The target was a bacterial B box-type domain-containing protein, possibly a single domain of it: MITVTKGRSCEICGKNAAVVICNGCGKALCRECRVFDIWGSGCGHGLPVVFCRKCDADPQINFWKVPE

The starting antibody Fv, with heavy and light chains each numbered sequentially, was: VH: QVQLVESGGGVVRPGRSLRLSCAASGFTSISYYMNWVRQAPGKGLEWVAYIRTNYNTLYYRDSVKGRFTISRDDSKNTLYLQMNSLRTEDTAVYYCARPPLEDDEYDDEITVRIVWGLGTTVTVSS VL: DIVMTQSPLSLSVTPGEPASISCRSSQSLLWSNGYNWLDWYLQKPGHSPQLLIYLASNRDSGVPDRFSGSGSGTEYTLKISRVEAEDVGVYYCMQGKQDPPTFGQGTKLEIK

Folding the sequences together gives this model.
Amino acid sequence: MITVTKGRSCEICGKNAAVVICNGCGKALCRECRVFDIWGSGCGHGLPVVFCRKCDADPQINFWKVPE
Amino acid sequence: QVQLVESGGGVVRPGRSLRLSCAASGFTSISYYMNWVRQAPGKGLEWVAYIRTNYNTLYYRDSVKGRFTISRDDSKNTLYLQMNSLRTEDTAVYYCARPPLEDDEYDDEITVRIVWGLGTTVTVSS
Amino acid sequence: DIVMTQSPLSLSVTPGEPASISCRSSQSLLWSNGYNWLDWYLQKPGHSPQLLIYLASNRDSGVPDRFSGSGSGTEYTLKISRVEAEDVGVYYCMQGKQDPPTFGQGTKLEIK
């Protein structure tokens, strides 16, 4: 589940206001530093998740990530 | 407002081809799946195929593999289903469906809101 | 494939009375993260399907609170506390745990 945040600076870039909390590392992320994904199969609702780029790239954290 | 409209259905004989289109309008966010789901007359819903858009991976139900091809044209905001070697069992209403990920500015809420099209009818008969 | 089995397949209800629809899966829909990957859809006569319940128990936006979902693992229930005329249609459960996504056969709800 995605946690929304206000009143914090982005802990990745330091430049912009944070809007979400990384589901991997717990850092506050701005719109420029966040990466969304959906866990679940096919046409269902699924579970939306959000990561920083480092956590998104780590398949032990983003389990649903499909390598190229 | 978001909308999906299917087209390209018709009446054809077995062994022929049809191409379905699903035109999208009003979407402002990414859809992580783009799906085809069908419903035979008087029957239930049956998933057909999807594209997982962030990796461009495709998946098909077993009964259509090798006969159907799902694809998209992002410049036209359109999803396609090329249906070759059609069989009578493919007779159905075909829906497209996608779950855009929506960011609600006022509530700072992030949601999935699945959208279904209106359907297009394919009839395969002798 | 995960087989989804609904019961009853048809249901006739007096307005204002409760209704209950069951869905059984051939495999557990519970993931290690604690979520049950089951949706409920309503298809009203002449319309496309619409989402009612996701992840077994969460109502979609705009769905009346007379609809509730419950269950875990292989058994799930949709309840309507007081059936209204607008609730007529076919109800489908669908699993999103694994490919291919699969639907139950549908339960047709009618008003007596």

All structures and outcomes described here were computed predictions, not measurements.

## Design 1: heavy Asp103Glu

Predicted binding strength for the heavy Asp103Glu variant seemed level with the starting design, which remained the current lead. In CDR-H3, aspartate formed salt bridges with target Arg31 and Arg34, and glutamate kept both. Charge apparently mattered more here than side-chain length.

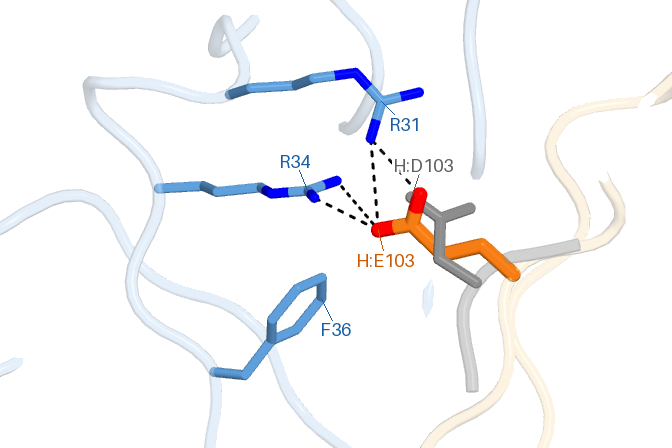
Heavy Asp103Glu, with the old side chain in gray, the new one in orange, and target Arg31, Arg34 and Phe36 in blue. Throughout, dashed lines are the polar contacts of just the one model drawn; the discussion ignores those that don't recur across predictions.

## Design 2: light Asp39Arg

With light Asp39Arg, modelled association with the target was disfavored relative to the current lead. The CDR-L1 aspartate had hydrogen-bonded to the backbone of target His45. The variant could not be placed reliably, but a long, positive side chain would plausibly be a poor substitute for a short hydrogen-bond acceptor.

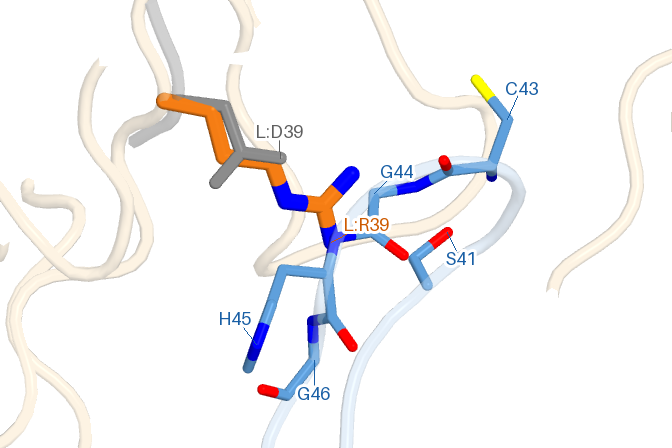
Light Asp39Arg laid onto the earlier design's pose, near target Gly44, His45 and Gly46.

## Design 3: heavy Arg52Val and Asp108Trp

Following heavy Arg52Val and Asp108Trp, predicted affinity fell far below that of the current lead. Heavy Arg52, in CDR-H2, had formed a salt bridge with target Asp37 and hydrogen bonds to the backbones of target Ile38 and Trp64. Heavy Asp108, in CDR-H3, had only grazed target Val4 and Lys6. Valine cannot reproduce arginine's bonds, a likely cost, but the pose was uncertain and the swaps were not separated.

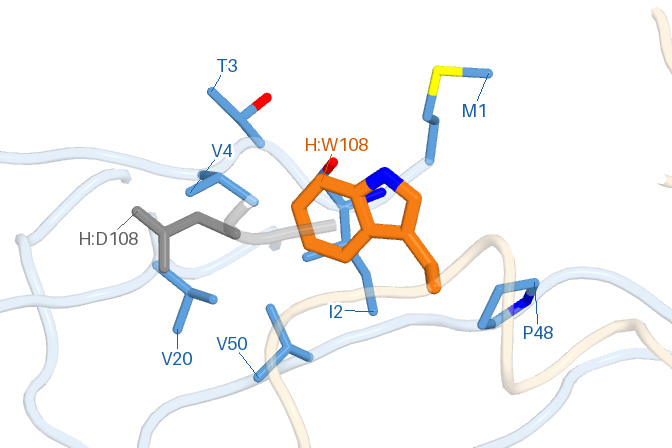
Heavy Asp108Trp laid onto the earlier design's pose, near target Met1, Ile2, Thr3 and Val4.

## Design 4: light Trp37Gln and Pro101Tyr

The variant with light Trp37Gln and Pro101Tyr was a weaker predicted binder than the current lead. The CDR-L1 tryptophan had lain against target Trp39, Gly40, Gly46 and Leu47, and the CDR-L3 proline against target Ser41 and Cys43. No dependable pose emerged. Losing the broad indole surface, crowding the proline's site with tyrosine, or both could have been responsible.

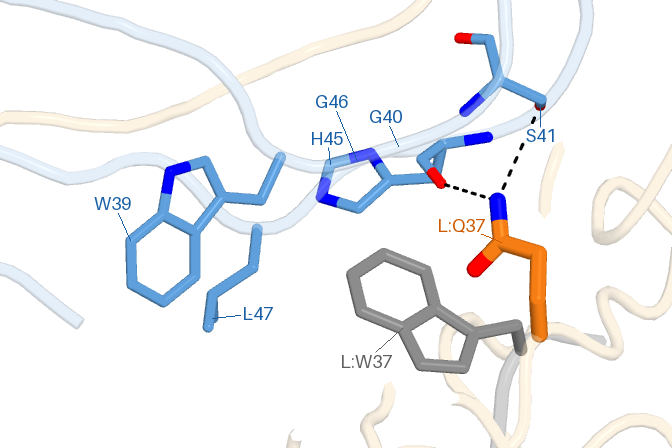
Light Trp37Gln beside target Trp39, Gly40, Gly46 and Leu47.

## Design 5: heavy Asp108Glu

Here heavy Asp108Glu kept predicted binding steady and was not carried forward. Either acid only brushed target Val4 and Lys6. Elsewhere, heavy Glu105 gained a salt bridge with target Arg31, and light Tyr41 a hydrogen bond to the target Cys43 backbone, so extra contacts did not guarantee a better design.

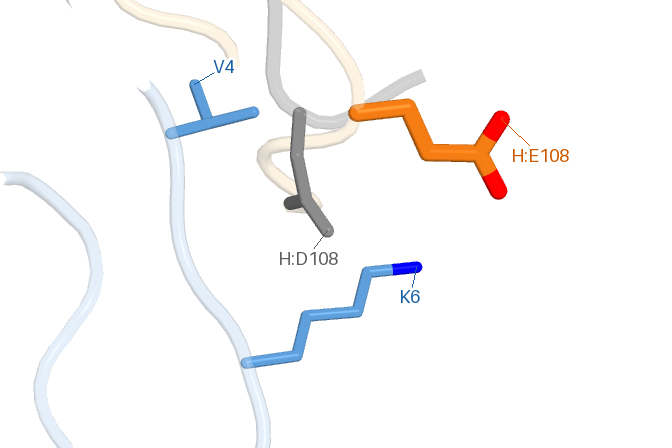
Heavy Asp108Glu beside target Val4 and Lys6.

## Design 6: heavy Thr57Ser

The computed effect of heavy Thr57Ser on binding was neutral, leaving the current lead in place. Neither residue made lasting contact with the target from this CDR-H2 position, which probably explains why losing a methyl group mattered little.

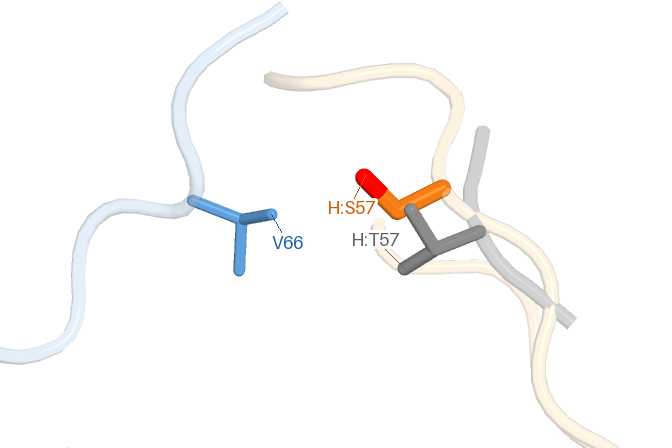
Heavy Thr57Ser with target Val66.

## Design 7: heavy Ile110Lys and light Met94Asn

With heavy Ile110Lys and light Met94Asn, predicted binding strength seemed lower than for the current lead. The CDR-H3 isoleucine had nestled against target Ile2 and Phe36, whereas lysine found no stable partner. In CDR-L3, methionine's packing against target Gly44 gave way to asparagine's faint contact with target Cys43 and Gly44. Neighbors shifted too, with heavy Tyr32 losing target Phe36. Both swaps replaced nonpolar surface with polar groups, and either could have contributed.

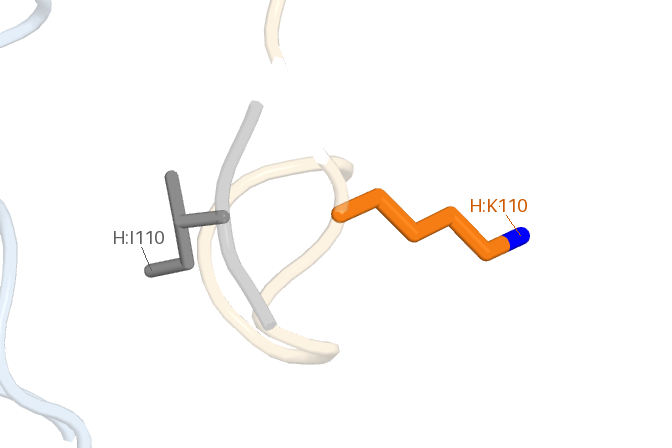
Heavy Ile110Lys with the old binder laid onto the new pose and no target residue near enough to draw.

## Design 8: heavy Arg52Leu

For the binder carrying heavy Arg52Leu, modelled association was strongly disfavored relative to the current lead. Its pose was unresolved, but leucine's side chain can neither pair with target Asp37 nor hydrogen-bond to the target backbone. Replacing this arginine was enough for a large loss, supporting the suspicion raised by design 3.

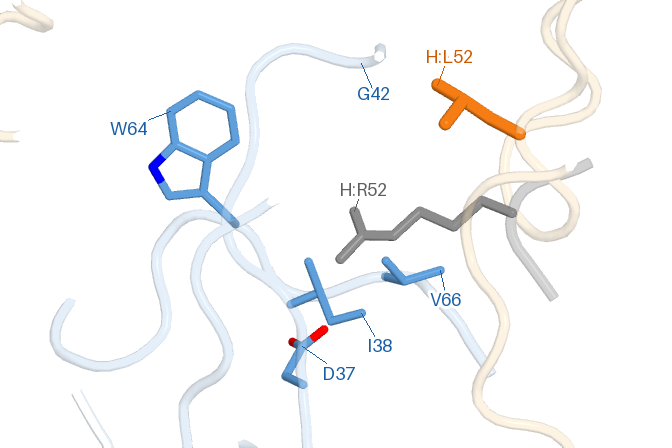
Heavy Arg52Leu near target Asp37, Ile38 and Trp64.

## Design 9: heavy Ile110Val

Predicted affinity was maintained following heavy Ile110Val, and the starting design stayed the current lead. Valine, like isoleucine, rested against target Ile2 and Phe36. This nonpolar patch appeared to accept a slightly smaller hydrophobic partner.

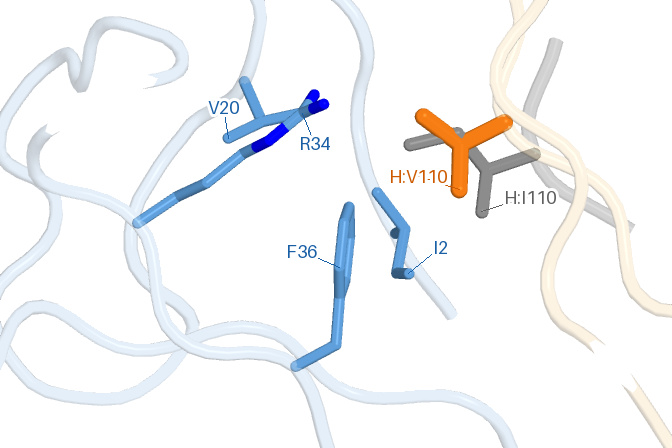
Heavy Ile110Val beside target Ile2, Val20, Arg34 and Phe36.

## Design 10: light Pro101Asn

The light Pro101Asn variant, set against the current lead, was a stronger predicted binder and replaced it. Proline had simply leaned against target Ser41 and Cys43. Asparagine hydrogen-bonded to the backbone of both while staying packed against the cysteine.

This glycine-rich target loop offers few side chains to grip, so an amide that engages its backbone was a plausible source of the gain. Elsewhere, heavy Tyr33 traded a hydrogen bond to target Trp64 for packing against target Ile38 and Ser41.

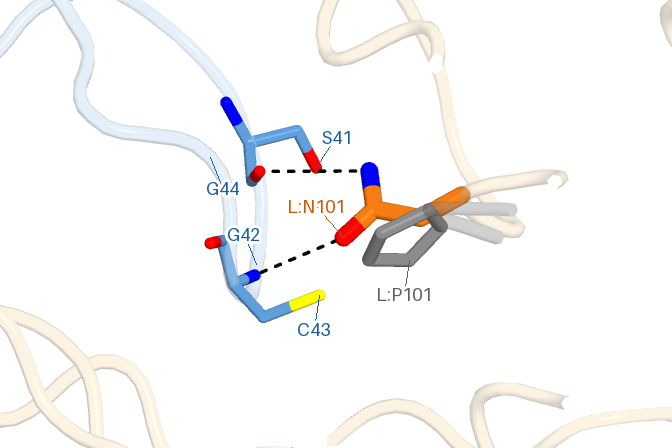
Light Pro101Asn beside target Ser41, Gly42, Cys43 and Gly44.

## Design 11: heavy Pro99Ser

Here heavy Pro99Ser raised predicted binding and joined light Pro101Asn in the current lead. The CDR-H3 proline had skimmed target Gly44, and serine only skimmed target Ile38, so direct contacts did not explain the result. Removing proline's backbone constraint may have let the loop settle more comfortably.

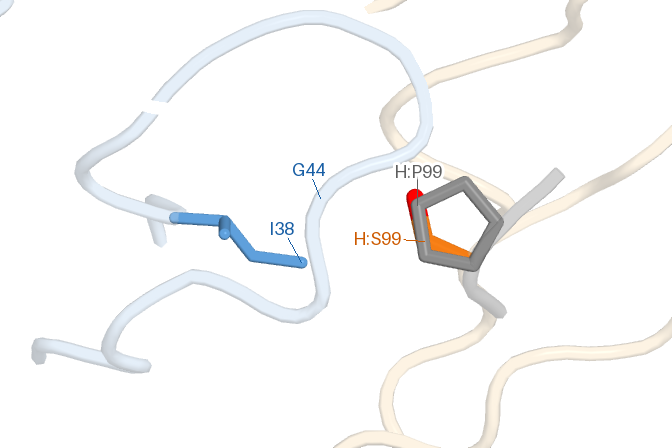
Heavy Pro99Ser near target Ile38 and Gly44.

## Design 12: heavy Tyr32Arg and Ile110Val

The joint effect of heavy Tyr32Arg and Ile110Val was highly unfavorable for predicted binding. The CDR-H1 tyrosine had covered target strand residues Phe36 and Ile38. Arginine kept the latter contact, hydrogen-bonded to the target Phe36 backbone and paired with target Asp37, while heavy Tyr55 lost its hold on that aspartate.

The valine preserved its position's contacts with target Ile2 and Phe36 and had been neutral in design 9. Suspicion therefore fell on the arginine, although it was never tested alone. Its new bonds may not have repaid the lost aromatic packing.

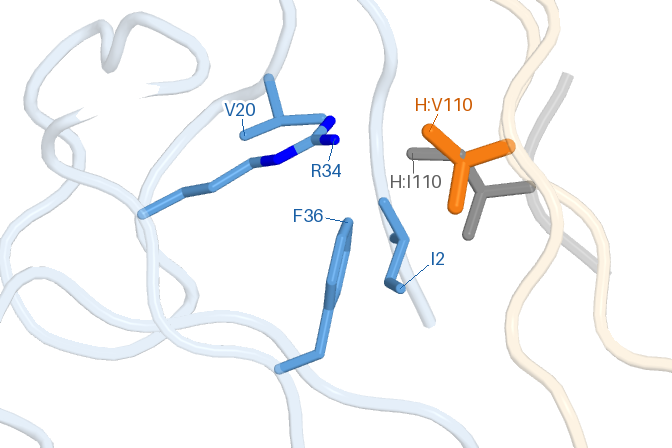
Heavy Ile110Val with target Ile2, Val20, Arg34 and Phe36.

## Design 13: light Tyr35Val

Computed binding strength for light Tyr35Val seemed level with the current lead, which was retained. The CDR-L1 tyrosine had pressed against target Leu47, which valine scarcely reached, while light Leu55 picked up target Gly46. The ring's contact was apparently either dispensable or compensated for.

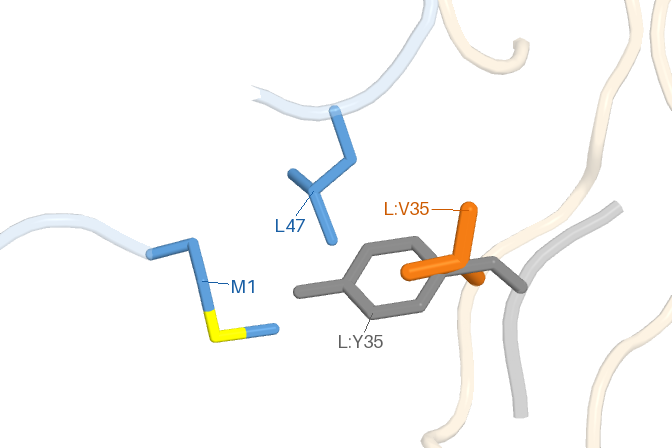
Light Tyr35Val near target Met1 and Leu47.

## Design 14: light Asn33Asp

For the binder carrying light Asn33Asp, predicted association was on par with the current lead, and the swap was not kept. The CDR-L1 asparagine had made only glancing contact with target Trp39 and Leu47. Aspartate sat against target Trp39 and Phe63 and hydrogen-bonded to target Trp64, while light Trp37 lost target Leu47. The cost of placing a charge among aromatic rings may have offset the new bond.

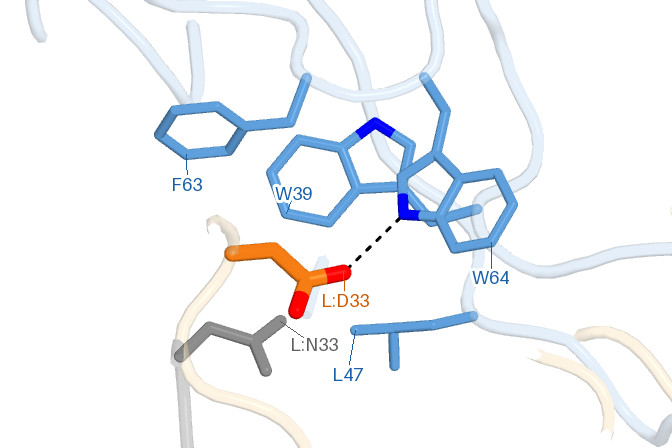
Light Asn33Asp beside target Trp39, Leu47, Phe63 and Trp64.

## Design 15: heavy Asn54Arg and Pro100Leu

Following heavy Asn54Arg and Pro100Leu, predicted affinity increased, and both swaps entered the current lead. In CDR-H2, asparagine's hydrogen bond to target Asp37 became arginine's salt bridges to that residue and to Asp56 on a target helix. In CDR-H3, proline had lacked a persistent contact, and leucine lightly touched target Ile38. Heavy Tyr33 also gained a hydrogen bond to the target Ile38 backbone.

A long, positive side chain spanning neighboring acids was an attractive explanation, but neither swap was tried alone, so the credit belonged to the pair.

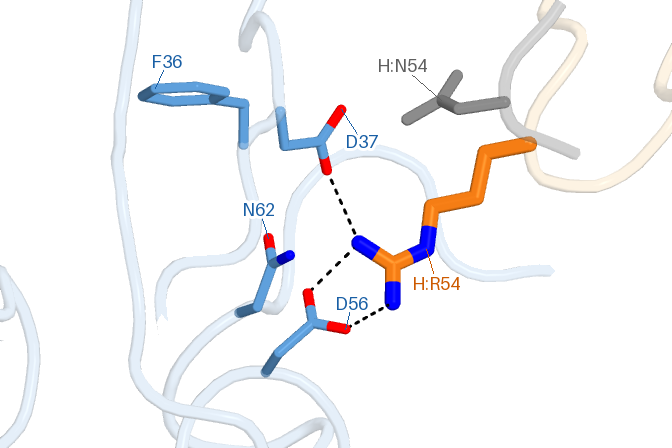
Heavy Asn54Arg near target Phe36, Asp37, Asp56 and Asn62.

## Design 16: heavy Arg52Gln

Set against the current lead, the heavy Arg52Gln variant was a weaker binder in the model. Arginine's salt bridge with target Asp37 and hydrogen bond to the target Trp64 backbone gave way to a marginal contact with the aspartate. Heavy Arg54 also came close to the like charge of target Lys65. Polarity alone seemed unable to replace arginine's charge and reach.

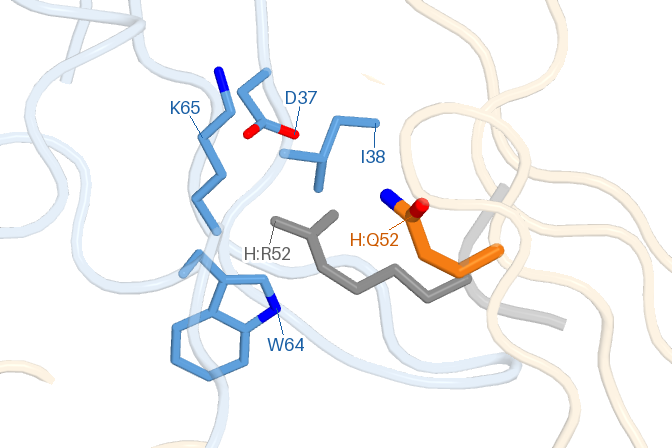
Heavy Arg52Gln near target Asp37, Ile38, Trp64 and Lys65.

## Design 17: heavy Arg52Gln and Val112Thr

Here heavy Arg52Gln with Val112Thr lowered predicted binding sharply. Glutamine again hardly engaged target Asp37. The CDR-H3 valine had fitted against target Ile38, His45 and Pro48, whereas threonine kept the proline contact, hydrogen-bonded to the histidine and lost the isoleucine.

The drop exceeded that of design 16, implicating the threonine, at least alongside glutamine. Valine and threonine are similar in shape, so the site probably preferred a methyl group to a hydroxyl.

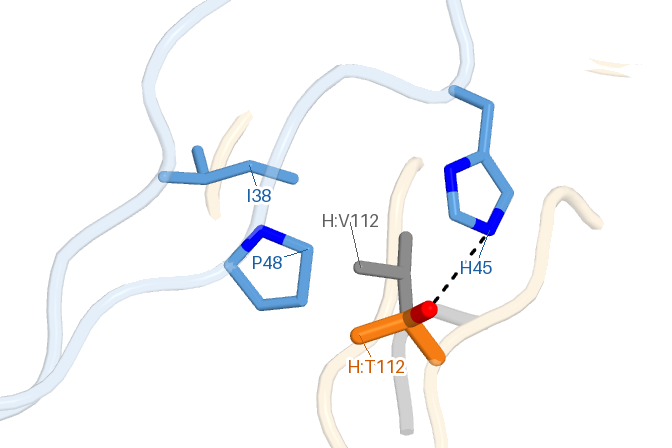
Heavy Val112Thr beside target Ile38, His45 and Pro48.

## Design 18: heavy Asp103Thr and Asp107Phe

The effect of heavy Asp103Thr and Asp107Phe, both in CDR-H3, was unfavorable for predicted binding. The first swap exchanged salt bridges with target Arg31 and Arg34 for packing against target Phe36. The second replaced a slight touch on target Val4 with a ring that had no consistent partner. Lost charge pairing was a likely cause, though the phenylalanine could also have contributed.

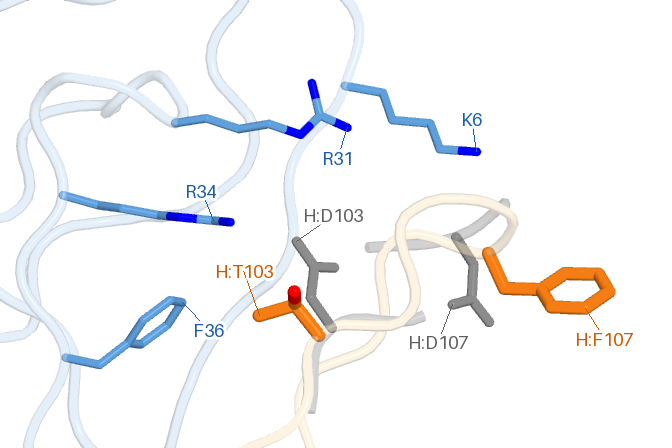
Heavy Asp103Thr and Asp107Phe with target Lys6, Arg31, Arg34 and Phe36.

## The final design

Design 15 was the best overall, carrying light Pro101Asn with heavy Asn54Arg, Pro99Ser and Pro100Leu. Its interface was modelled with confidence, and its predicted binding was far better than that of the starting design.

Its sequence was: VH: QVQLVESGGGVVRPGRSLRLSCAASGFTSISYYMNWVRQAPGKGLEWVAYIRTRYNTLYYRDSVKGRFTISRDDSKNTLYLQMNSLRTEDTAVYYCARSLLEDDEYDDEITVRIVWGLGTTVTVSS VL: DIVMTQSPLSLSVTPGEPASISCRSSQSLLWSNGYNWLDWYLQKPGHSPQLLIYLASNRDSGVPDRFSGSGSGTEYTLKISRVEAEDVGVYYCMQGKQDPNTFGQGTKLEIK

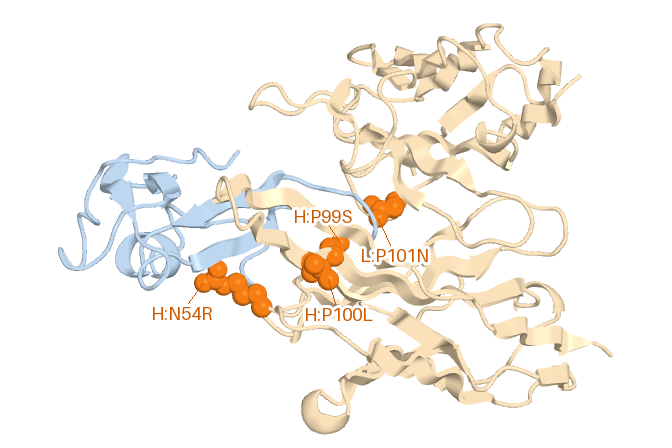
The whole final complex, with the target in pale blue, the binder in pale orange and side chains that differ from the start as orange spheres.

## What this target wanted from a binder

The predictions favored matched charges. Arginine at heavy 52, facing target Asp37, had the firmest support, since every design replacing it fared worse. Arginine at heavy 54 extended the pairing to target Asp56, although its benefit was seen only together with heavy Leu100. Either acid at heavy 103 suited target Arg31 and Arg34.

Along the target loop from Ser41 to His45, the predictions favored compact polar side chains that bond to backbone, namely light Asn101 and Asp39. Nonpolar patches suited isoleucine or valine at heavy 110 and valine at heavy 112. Paired swaps suggested, less firmly, keeping the aromatic rings of heavy Tyr32 and light Trp37. Serine was preferred to proline at heavy 99 for reasons the contacts left open, while heavy 57 and 108 and light 33 and 35 tolerated the single swaps tried.

The predictions argued against removing the salt bridges of heavy Arg52 or Asp103, putting arginine at light 39, and trading snug hydrophobic or aromatic packing at heavy 32, 110 or 112 for polar groups, even when those groups formed new bonds.